The starting design was an antibody Fv directed against an archaeal DUF4145 domain-containing protein. All structures and binding effects described here came from computation, not from measurement.

Target sequence: MISEREKVQIFLMEIQDIDDQINKQEHMRALRGMRALIEGLCKEICRINGFKIPENPKIPNLSGTLISNKIIDGHMKSWFDAFYSIANEAAHNVDSGNIIDPRPEMRNGVFNTTIEIGNLLILQLITKI

Starting Fv: VH: EVQLLESGGGLVQPGGSLRLSCAASGFTFGYYTMSWVRQAPGKGLEWVSAILRFDEDIYYADSVKGRFTISRDNSKNTLYLQMNSLRDEDTAVYYCAKGEDYFEDEEFADWGQGTLVTVSS VL: DIQMTQSPSSLSASVGDRVTITCQASQDIGGYLNWYQQRPGKAPKLLIFEAFMLQTGVPSRFSGSGSGTDFTFTISSLQPEDIATYYCQQDWDARQTFGQGTKLEIK

Folding the sequences together gives this model.
């Protein structure tokens, strides 16, 4: 069985991998990694607090569980929904050769904010251990 | 490198039992979702069962629920599928597959070679 | 369960042709769709994840697109080594499902 402390170390490694991907301009991989990180953190917060994990454990359902249990507020849920929309926008391209990021500045702002949210969620796990 | 090797397949009569094993190496075994996927001769792929990372949740296809049990032993880096009350339709090659991400993604980037289970009178 | 329907079931094409395979989900799965190649007698191989992301080491002639319920897989210039059966798979639901497969042959 993997300890909660070991899980936290893995989450920290994932943040570093995402930061490395951003620095290498691998933005689509970074978006995928961020979605996976947030979903994993939300699931673990549900698990350590004994909340029921949704059958479809994707960000909209997980954040719904967290807001219902007062772990996050409406501002953070709005951020999760905005991030999820941006990550799914990357999957909506019709032709991979024509993938265009129309707003690099907005993407960078989303990356930085998502990393900070990841760090805040990790801190919540650490304080519960 | 990730390596997955299935074993334990063979010929069994209907109503019988069989335990499949998947020996894993090249990664931290308990940190990843592991799955069984099967393929009947001449047919397509069918997902069978998964055990999520950290052994947090277990899922089964309806066709095997109540008859099959997925488990793993992290000290032996081995995934298991206990198959009971076997039926003719369970005849297939059984693949072991590893999830790609530390936490969430269930795309199957690494597969074993498969082990054949034949259920026949 | 989410049903995944591929079209066509089989396909013959010449080397150099553009090949298109479609996959339809019975409900909205966002971009949670993966594509696999299975050569005769071999285990499946992941080609594309999250509808359009190319797996490491996969040639650029392979591509994917779509979201929601309708997805497309394309080989821009068919090569002889692309003889295989191709599968889509959803991982939106923890209880994953595969399409029935598309068998691709060279004329």
């Amino acid at each position: 069985m993997i300890s909660e402390r070991e899980k936290v170390q893995i989450f920290l490694m994932e943040i570093q991998d995402i930061d490395d991907q951003i620095n290498k301009q691998e933005h689509m991989r970074a978006l995928r990694g961020m979605r996976a990180l947030i979903e994993g953190l939300c699931k673990e917060i549900c698990r350590i607090n004994g909340f029921k994990i949704p059958e479809n454990p994707k960000i909209p359902n997980l954040s719904g569980t967290l807001i219902s249990n007062k772990i996050i507020d409406g501002h953070m849920k709005s951020w999760f929904d905005a991030f999820y929309s941006i990550a799914n926008e990357a999957a909506h391209n019709v032709d991979s050769g024509n993938i265009i990021d129309p707003r690099p500045e907005m993407r960078n702002g989303v990356f930085n904010t998502t990393i900070e949210i990841g760090n805040l969620l990790i801190l919540q796990l650490i304080t519960k251990i | 490198e990730v390596q997955l090797l299935e074993s334990g397949g063979g010929l069994v009569q209907p109503g019988g039992s069989l335990r499949l094993s998947c020996a894993a190496s090249g990664f931290t075994f308990g940190y990843y979702t592991m799955s069984w996927v099967r393929q009947a001769p001449g047919k397509g792929l069918e997902w069978v069962s998964a055990i999520l990372r950290f052994d947090e949740d277990i899922y089964y296809a309806d066709s095997v629920k109540g008859r099959f049990t997925i488990s793993r032993d992290n000290s032996k880096n081995t995934l298991y599928l206990q198959m009971n009350s076997l039926r003719d339709e369970d005849t297939a090659v059984y693949y072991c597959a590893k999830g790609e991400d530390y936490f969430e993604d269930e795309e199957f980037a690494d597969w074993g070679q498969g082990t054949l289970v034949t259920v026949s009178s | 369960d989410i049903q995944m329907t591929q079209s066509p079931s089989s396909l013959s094409a010449s080397v150099g042709d553009r090949v298109t395979i479609t996959c339809q989900a019975s409900q909205d799965i966002g971009g949670y769709l993966n594509w696999y190649q299975q050569r005769p007698g071999k285990a499946p191989k992941l080609l594309i994840f999250e509808a359009f992301m190319l797996q490491t080491g996969v040639p650029s002639r392979f591509s994917g697109s779509g979201s929601g319920t309708d997805f497309t897989f394309t080989i821009s210039s068919l090569q002889p080594e692309d003889i295989a059966t191709y599968y889509c798979q959803q991982d939106w639901d923890a209880r994953q499902t595969f399409g029935q497969g598309t068998k691709l042959e060279i004329k």

Numbering is sequential along each chain. The prefixes H: and L: mark the binder's heavy and light chains, and unprefixed residues belong to the target.

The Fv lay across a largely helical surface. In the heavy chain, H:Y31 and H:F54 rested against I2 and I10, H:R53 paired with E14, and acidic residues in CDR-H2 and CDR-H3 formed salt bridges with K7, R32, K43 and R47. In the light chain, L:E50 paired with R32 and R35, L:F52 and L:M53 covered M28, and L:Y32 and L:W92 met K58. Each subsequent design was built on, and compared with, the best one so far, termed the incumbent.

## Design 1: H:Y31K/H:Y102V

H:Y31K/H:Y102V replaced two tyrosines, the first lying against I2 and I10 and the second against E14. The result was a poorer predicted binder. It could not be placed reliably on the target, so its contacts were unknown. Losing two broad rings may have left this helix poorly covered, although the substitutions were not tested separately.

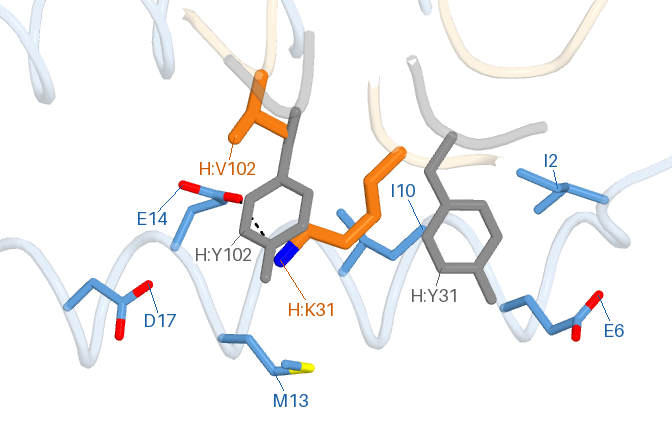
H:Y31K/H:Y102V near I2, I10 and E14, with old side chains in gray, new ones in orange and target residues in blue. These views use one predicted model apiece and draw its polar contacts as dashes; the description keeps to bonds found in a majority of the models.

## Design 2: L:F52W/L:D93L

L:F52W enlarged a ring that contacted M28, A90 and A91, while L:D93L replaced an aspartate that grazed E55 and N56. The pair was predicted to be neutral and was not retained. L:W52 kept M28 and A91 and exchanged A90 for N93, and L:L93 settled against E55 and N56. The site around M28 apparently had room for a larger aromatic group.

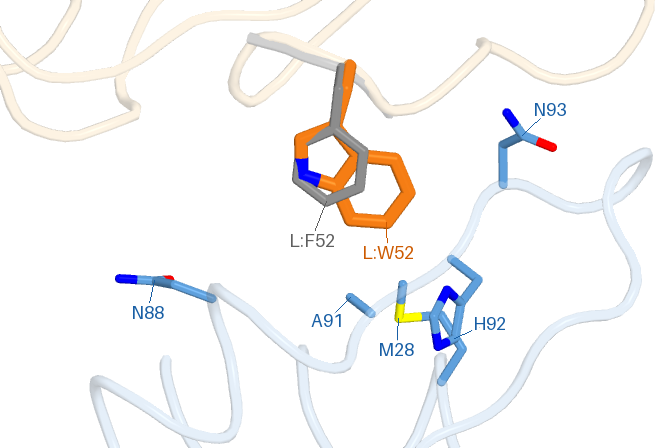
L:F52W near M28, A91 and N93, with the old binder laid onto the new pose.

## Design 3: H:F54Y/H:E104P

In H:F54Y/H:E104P, the original phenylalanine touched I2, K7 and I10, and the glutamate lay against G40 and paired with K43, close to the like-charged E39. Predicted binding was weaker, and no dependable pose emerged. A hydroxyl in a largely nonpolar site could have been responsible, as could a proline that removed a salt bridge and constrained CDR-H3.

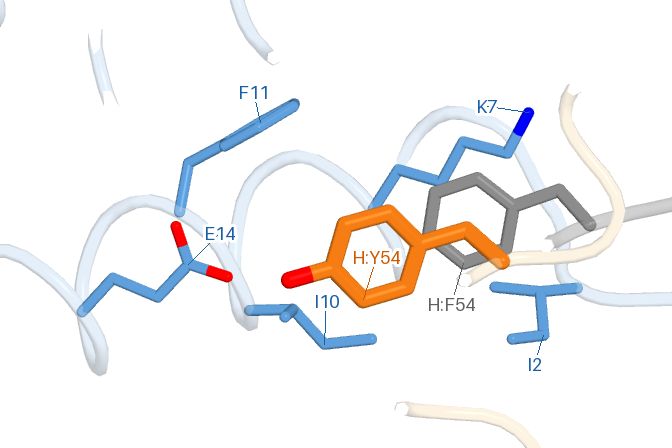
H:F54Y with I2, K7, I10, F11 and E14.

## Design 4: H:G30S/H:F103Y

H:G30S/H:F103Y altered a glycine that brushed I2 and a phenylalanine that rested on E14. Predicted affinity was essentially unchanged, and the incumbent stood. H:S30 made no persistent contact, while H:Y103 touched both E14 and A36. The salt bridge from H:D105 to R32 disappeared, which may have offset the added packing.

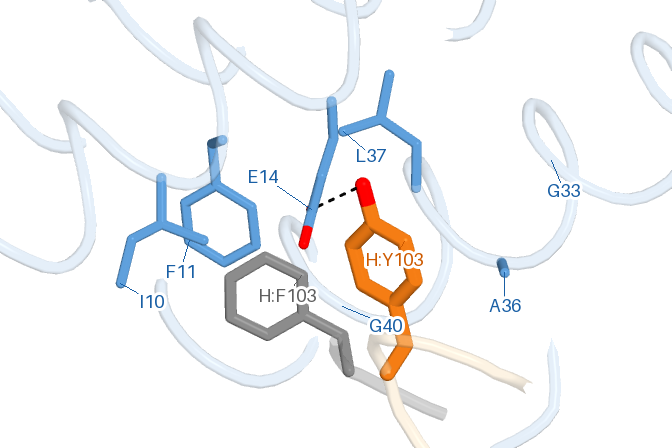
H:F103Y among target residues including E14, G33 and A36.

## Design 5: H:F54Y/H:D105S

H:F54Y again added a hydroxyl to the ring facing I2, K7 and I10, this time with H:D105S, which removed an aspartate paired with R32. The combination was computed to be unfavorable, and its placement was uncertain. Design 4 had lost the same salt bridge without net cost, which pointed tentatively to the tyrosine.

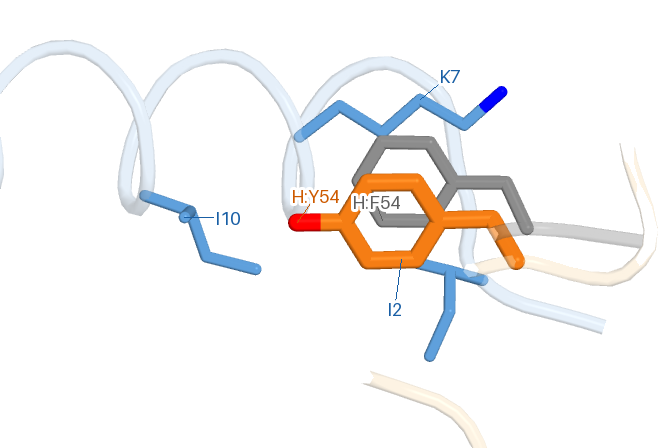
H:F54Y with I2, K7 and I10.

## Design 6: H:F54Y/L:D91E

Here H:F54Y, at the same I2, K7 and I10 contact, accompanied L:D91E, which lengthened a residue that made a backbone hydrogen bond with K58. This design was a poorer predicted binder and also lacked a reliable pose. H:F54Y was never tested alone, but the same outcome with three different partners suggested that the site did not accommodate the hydroxyl.

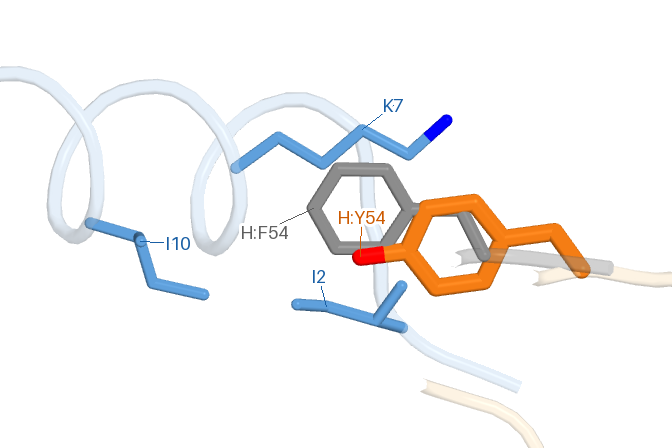
H:F54Y beside I2, K7 and I10.

## Design 7: L:G30E/L:G31T

L:G30E/L:G31T gave side chains to two CDR-L1 glycines that had no lasting target contact. Predicted binding was stronger, and this design became the incumbent. L:E30 lay against Y84 and hydrogen-bonded to both Y84 and N88, while L:T31 lightly touched R35, N88 and H92. L:Y32 gained a hydrogen bond to Y84, and L:W92 a backbone hydrogen bond with K58. This polar network, perhaps helped by a less flexible loop, appeared to outweigh the loss of the salt bridges from H:E56 and H:D57 to R47.

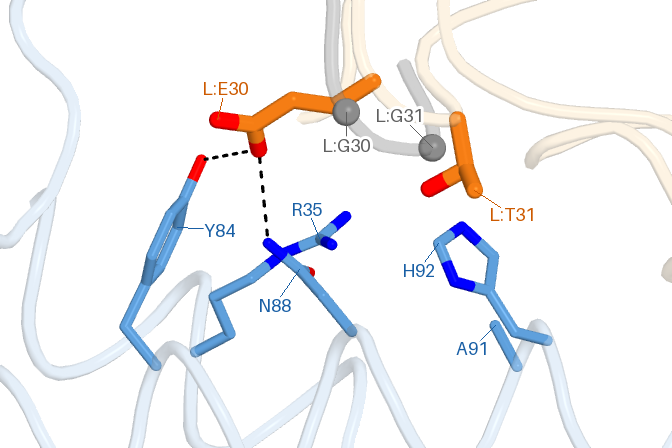
L:G30E/L:G31T with R35, Y84, N88, A91 and H92.

## Design 8: L:T31W/L:F52L

L:T31W/L:F52L enlarged the threonine skirting R35, N88 and H92 and removed the ring that now contacted A91 and V94. The pair was predicted to be deleterious and was discarded. L:W31 spread over R35, Y84, N88, A91 and H92, and L:L52 touched A91, H92 and V94. However, L:Y32 lost R35, and L:L54 lost a backbone hydrogen bond with R29. The bulky indole may have displaced its neighbors, or leucine may have been an inadequate substitute for the ring.

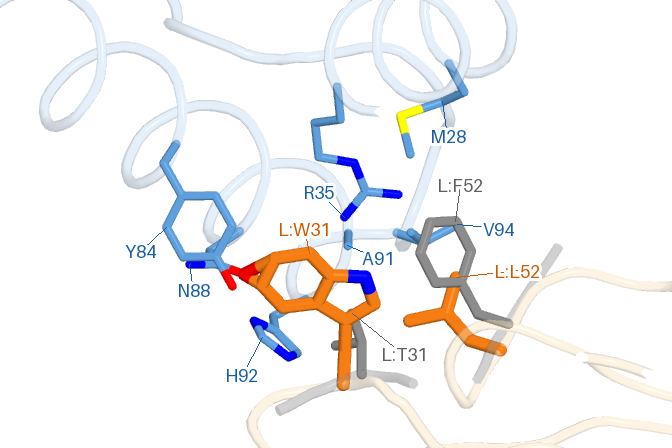
L:T31W/L:F52L near R35, Y84, N88, A91, H92 and V94.

## Design 9: H:G30R/H:R53N

H:G30R/H:R53N placed an arginine where glycine had brushed I2 and removed the arginine paired with E14. Predicted affinity stayed about level, so neither substitution was kept. H:R30 contacted I2 and formed a salt bridge with E6, whereas H:N53 only grazed I2. H:Y102 and H:F103 reached I10, but H:D101 approached the like-charged E14, and L:Y32 lost its hydrogen bond to Y84. One salt bridge had probably been traded for another of similar value.

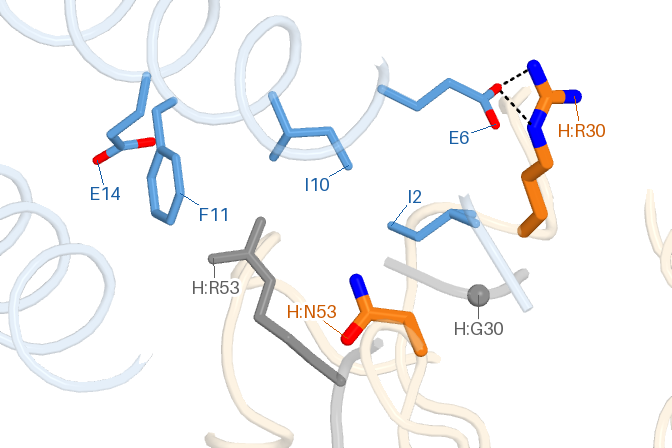
H:G30R/H:R53N with I2, E6, I10, F11 and E14.

## Design 10: H:F54N/L:Y32F

H:F54N replaced the ring contacting I2, K7, I10 and F11, and L:Y32F removed the hydroxyl from a tyrosine that touched R35 and K58 and hydrogen-bonded to Y84. Predicted affinity was far lower, and the incumbent remained. H:N54 retained only K7 and L:F32 only K58, while the salt bridge between H:R53 and E14 was also lost. A small polar amide probably could not cover the hydrophobic patch, although the losses in CDR-L1 may have contributed.

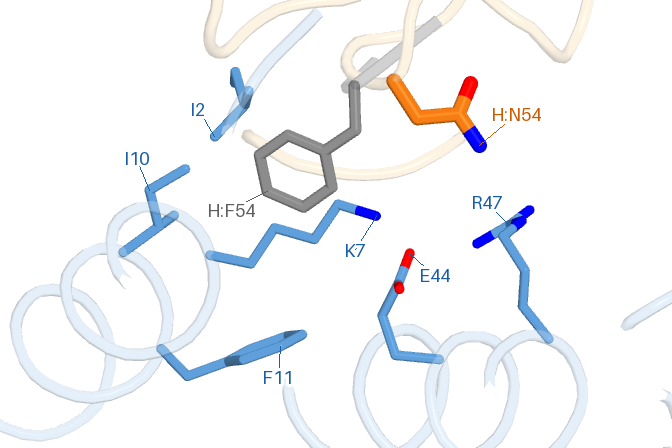
H:F54N near I2, K7, I10 and F11.

## Design 11: L:T31G/L:W92Y

L:T31G reverted the threonine at the edge of R35, N88 and H92, while L:W92Y changed a tryptophan that lay against N56 and K58. The pair was predicted to be neutral and was not carried forward. L:G31 made no stable contact. L:Y92 preserved the packing and the backbone hydrogen bond with K58, and added a hydrogen bond to N56. Either ring therefore seemed adequate. The result also hinted that L:E30 mattered more than L:T31 in design 7, though the second substitution could have masked a loss.

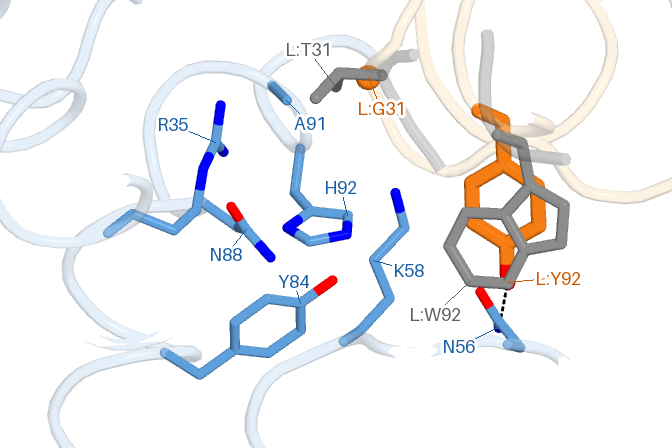
L:T31G/L:W92Y near R35, N56, K58, N88 and H92.

## Design 12: H:Y31W/L:D91V

H:Y31W/L:D91V enlarged the ring on I2 and I10 and replaced an aspartate that by now only skimmed K58. This was a better predicted binder and became the incumbent. H:W31 lay against I10 and M13 and hydrogen-bonded to E6, while L:V91 had no consistent target contact. H:E56 regained salt bridges with K7 and R47. The indole plausibly suited this site by offering both a broad nonpolar face and an NH donor, but an indirect contribution from the valine could not be excluded.

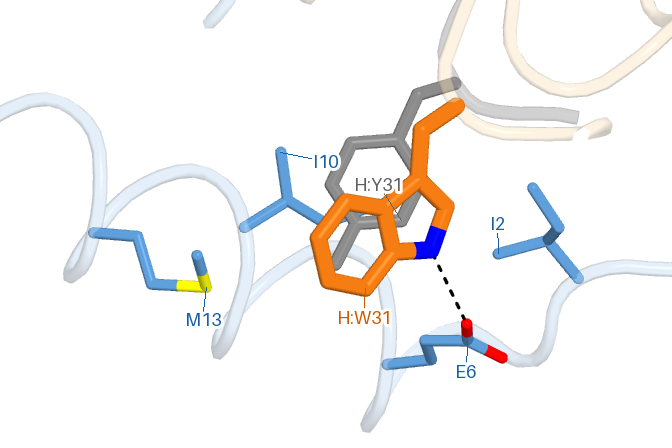
H:Y31W with I2, E6, I10 and M13.

## Design 13: L:Y32W/L:E50L

L:Y32W/L:E50L changed the tyrosine contacting R35, K58 and Y84 and the glutamate paired with R32 and R35. The combination was computed to be strongly unfavorable and was dropped. L:W32 still touched R35 and K58 but lacked the hydrogen bond to Y84, and L:L50 touched both arginines without compensating their charge. The two lost salt bridges were the likelier cause, since design 9 had lost the Y84 bond without net cost.

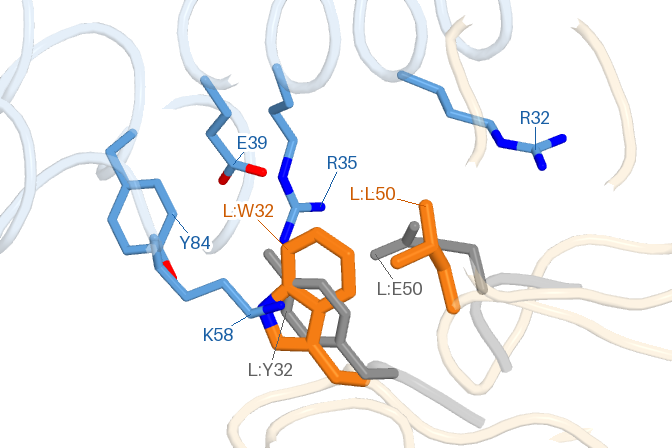
L:Y32W/L:E50L with R32, R35, E39, K58 and Y84.

## Design 14: L:F52N/L:L54I

In L:F52N/L:L54I, the original phenylalanine covered M28, A91 and V94, and the leucine made a backbone hydrogen bond with R29. Predicted binding was much weaker, leaving the incumbent in place. L:N52 hydrogen-bonded to the backbone of A91 but gave up the nonpolar packing, and L:I54 made no sustained contact. The R29 bond had also vanished in the neutral design 11, so uncovering the hydrophobic patch was probably the greater loss.

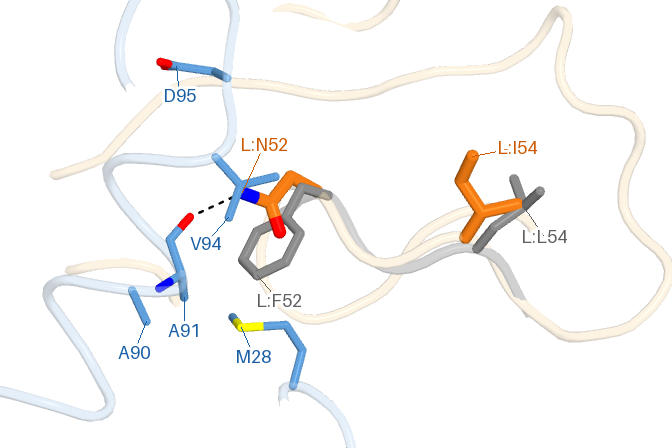
L:F52N/L:L54I near M28, A91 and V94.

## Design 15: H:F103Y/H:E106Y

H:F103Y/H:E106Y modified a ring touching E14, G33 and A36 and a glutamate with no regular target contact. The pair was predicted to be beneficial and was retained. H:Y103 contacted E14 and A36, and H:Y106 did not engage the target, so direct contacts did not explain the gain. H:F103Y had been part of the neutral design 4, but with a different partner and background. An indirect effect on the shape or charge of CDR-H3 was possible.

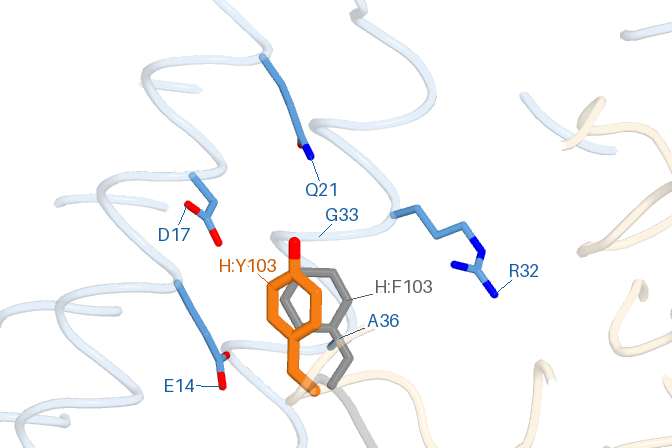
H:F103Y near E14, D17, G33 and A36.

## Final design and target preferences

Design 15 was the best overall, carrying H:Y31W/H:F103Y/H:E106Y and L:G30E/L:G31T/L:D91V. It was a far better predicted binder than the starting Fv, although its modelled interface was only moderately certain.

Final Fv: VH: EVQLLESGGGLVQPGGSLRLSCAASGFTFGWYTMSWVRQAPGKGLEWVSAILRFDEDIYYADSVKGRFTISRDNSKNTLYLQMNSLRDEDTAVYYCAKGEDYYEDYEFADWGQGTLVTVSS VL: DIQMTQSPSSLSASVGDRVTITCQASQDIETYLNWYQQRPGKAPKLLIFEAFMLQTGVPSRFSGSGSGTDFTFTISSLQPEDIATYYCQQVWDARQTFGQGTKLEIK

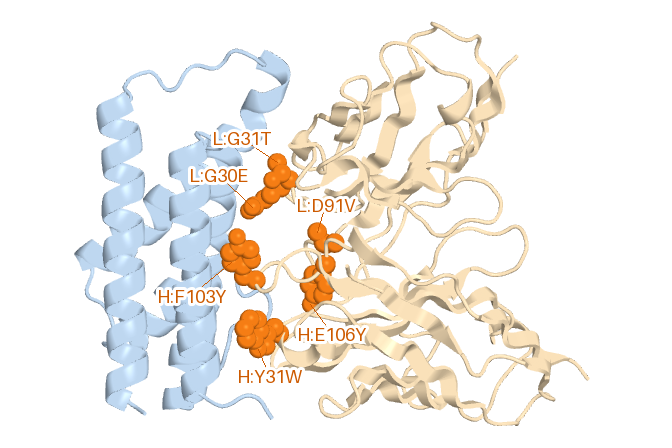
The final complex, with the target in pale blue, the binder in pale orange and side chains that differ from the start as orange spheres.

Because substitutions came in pairs, preferences at single positions remained inferences. The predictions favored aromatic cover for two hydrophobic patches. One, formed by I2, I10 and M13, took phenylalanine at H:54 and tryptophan at H:31, which also bonded to E6. The other, formed by M28, A91 and V94, took phenylalanine or tryptophan at L:52. Tyrosines at H:102 and H:103 covered the region around E14, and either tryptophan or tyrosine at L:92 suited N56 and K58.

Between and beside these patches, the predictions favored complementary polar groups: glutamate at L:50 for R32 and R35, further acidic residues in CDR-H2 and CDR-H3 for K7, R47 and R32, and glutamate at L:30 with tyrosine at L:32 for Y84 and N88. They disfavored designs that put tyrosine or asparagine at H:54, removed the ring at L:52 or the rings at H:31 and H:102, crowded L:31 with tryptophan, replaced L:Y32, or left a nonpolar side chain at L:50 facing the two arginines.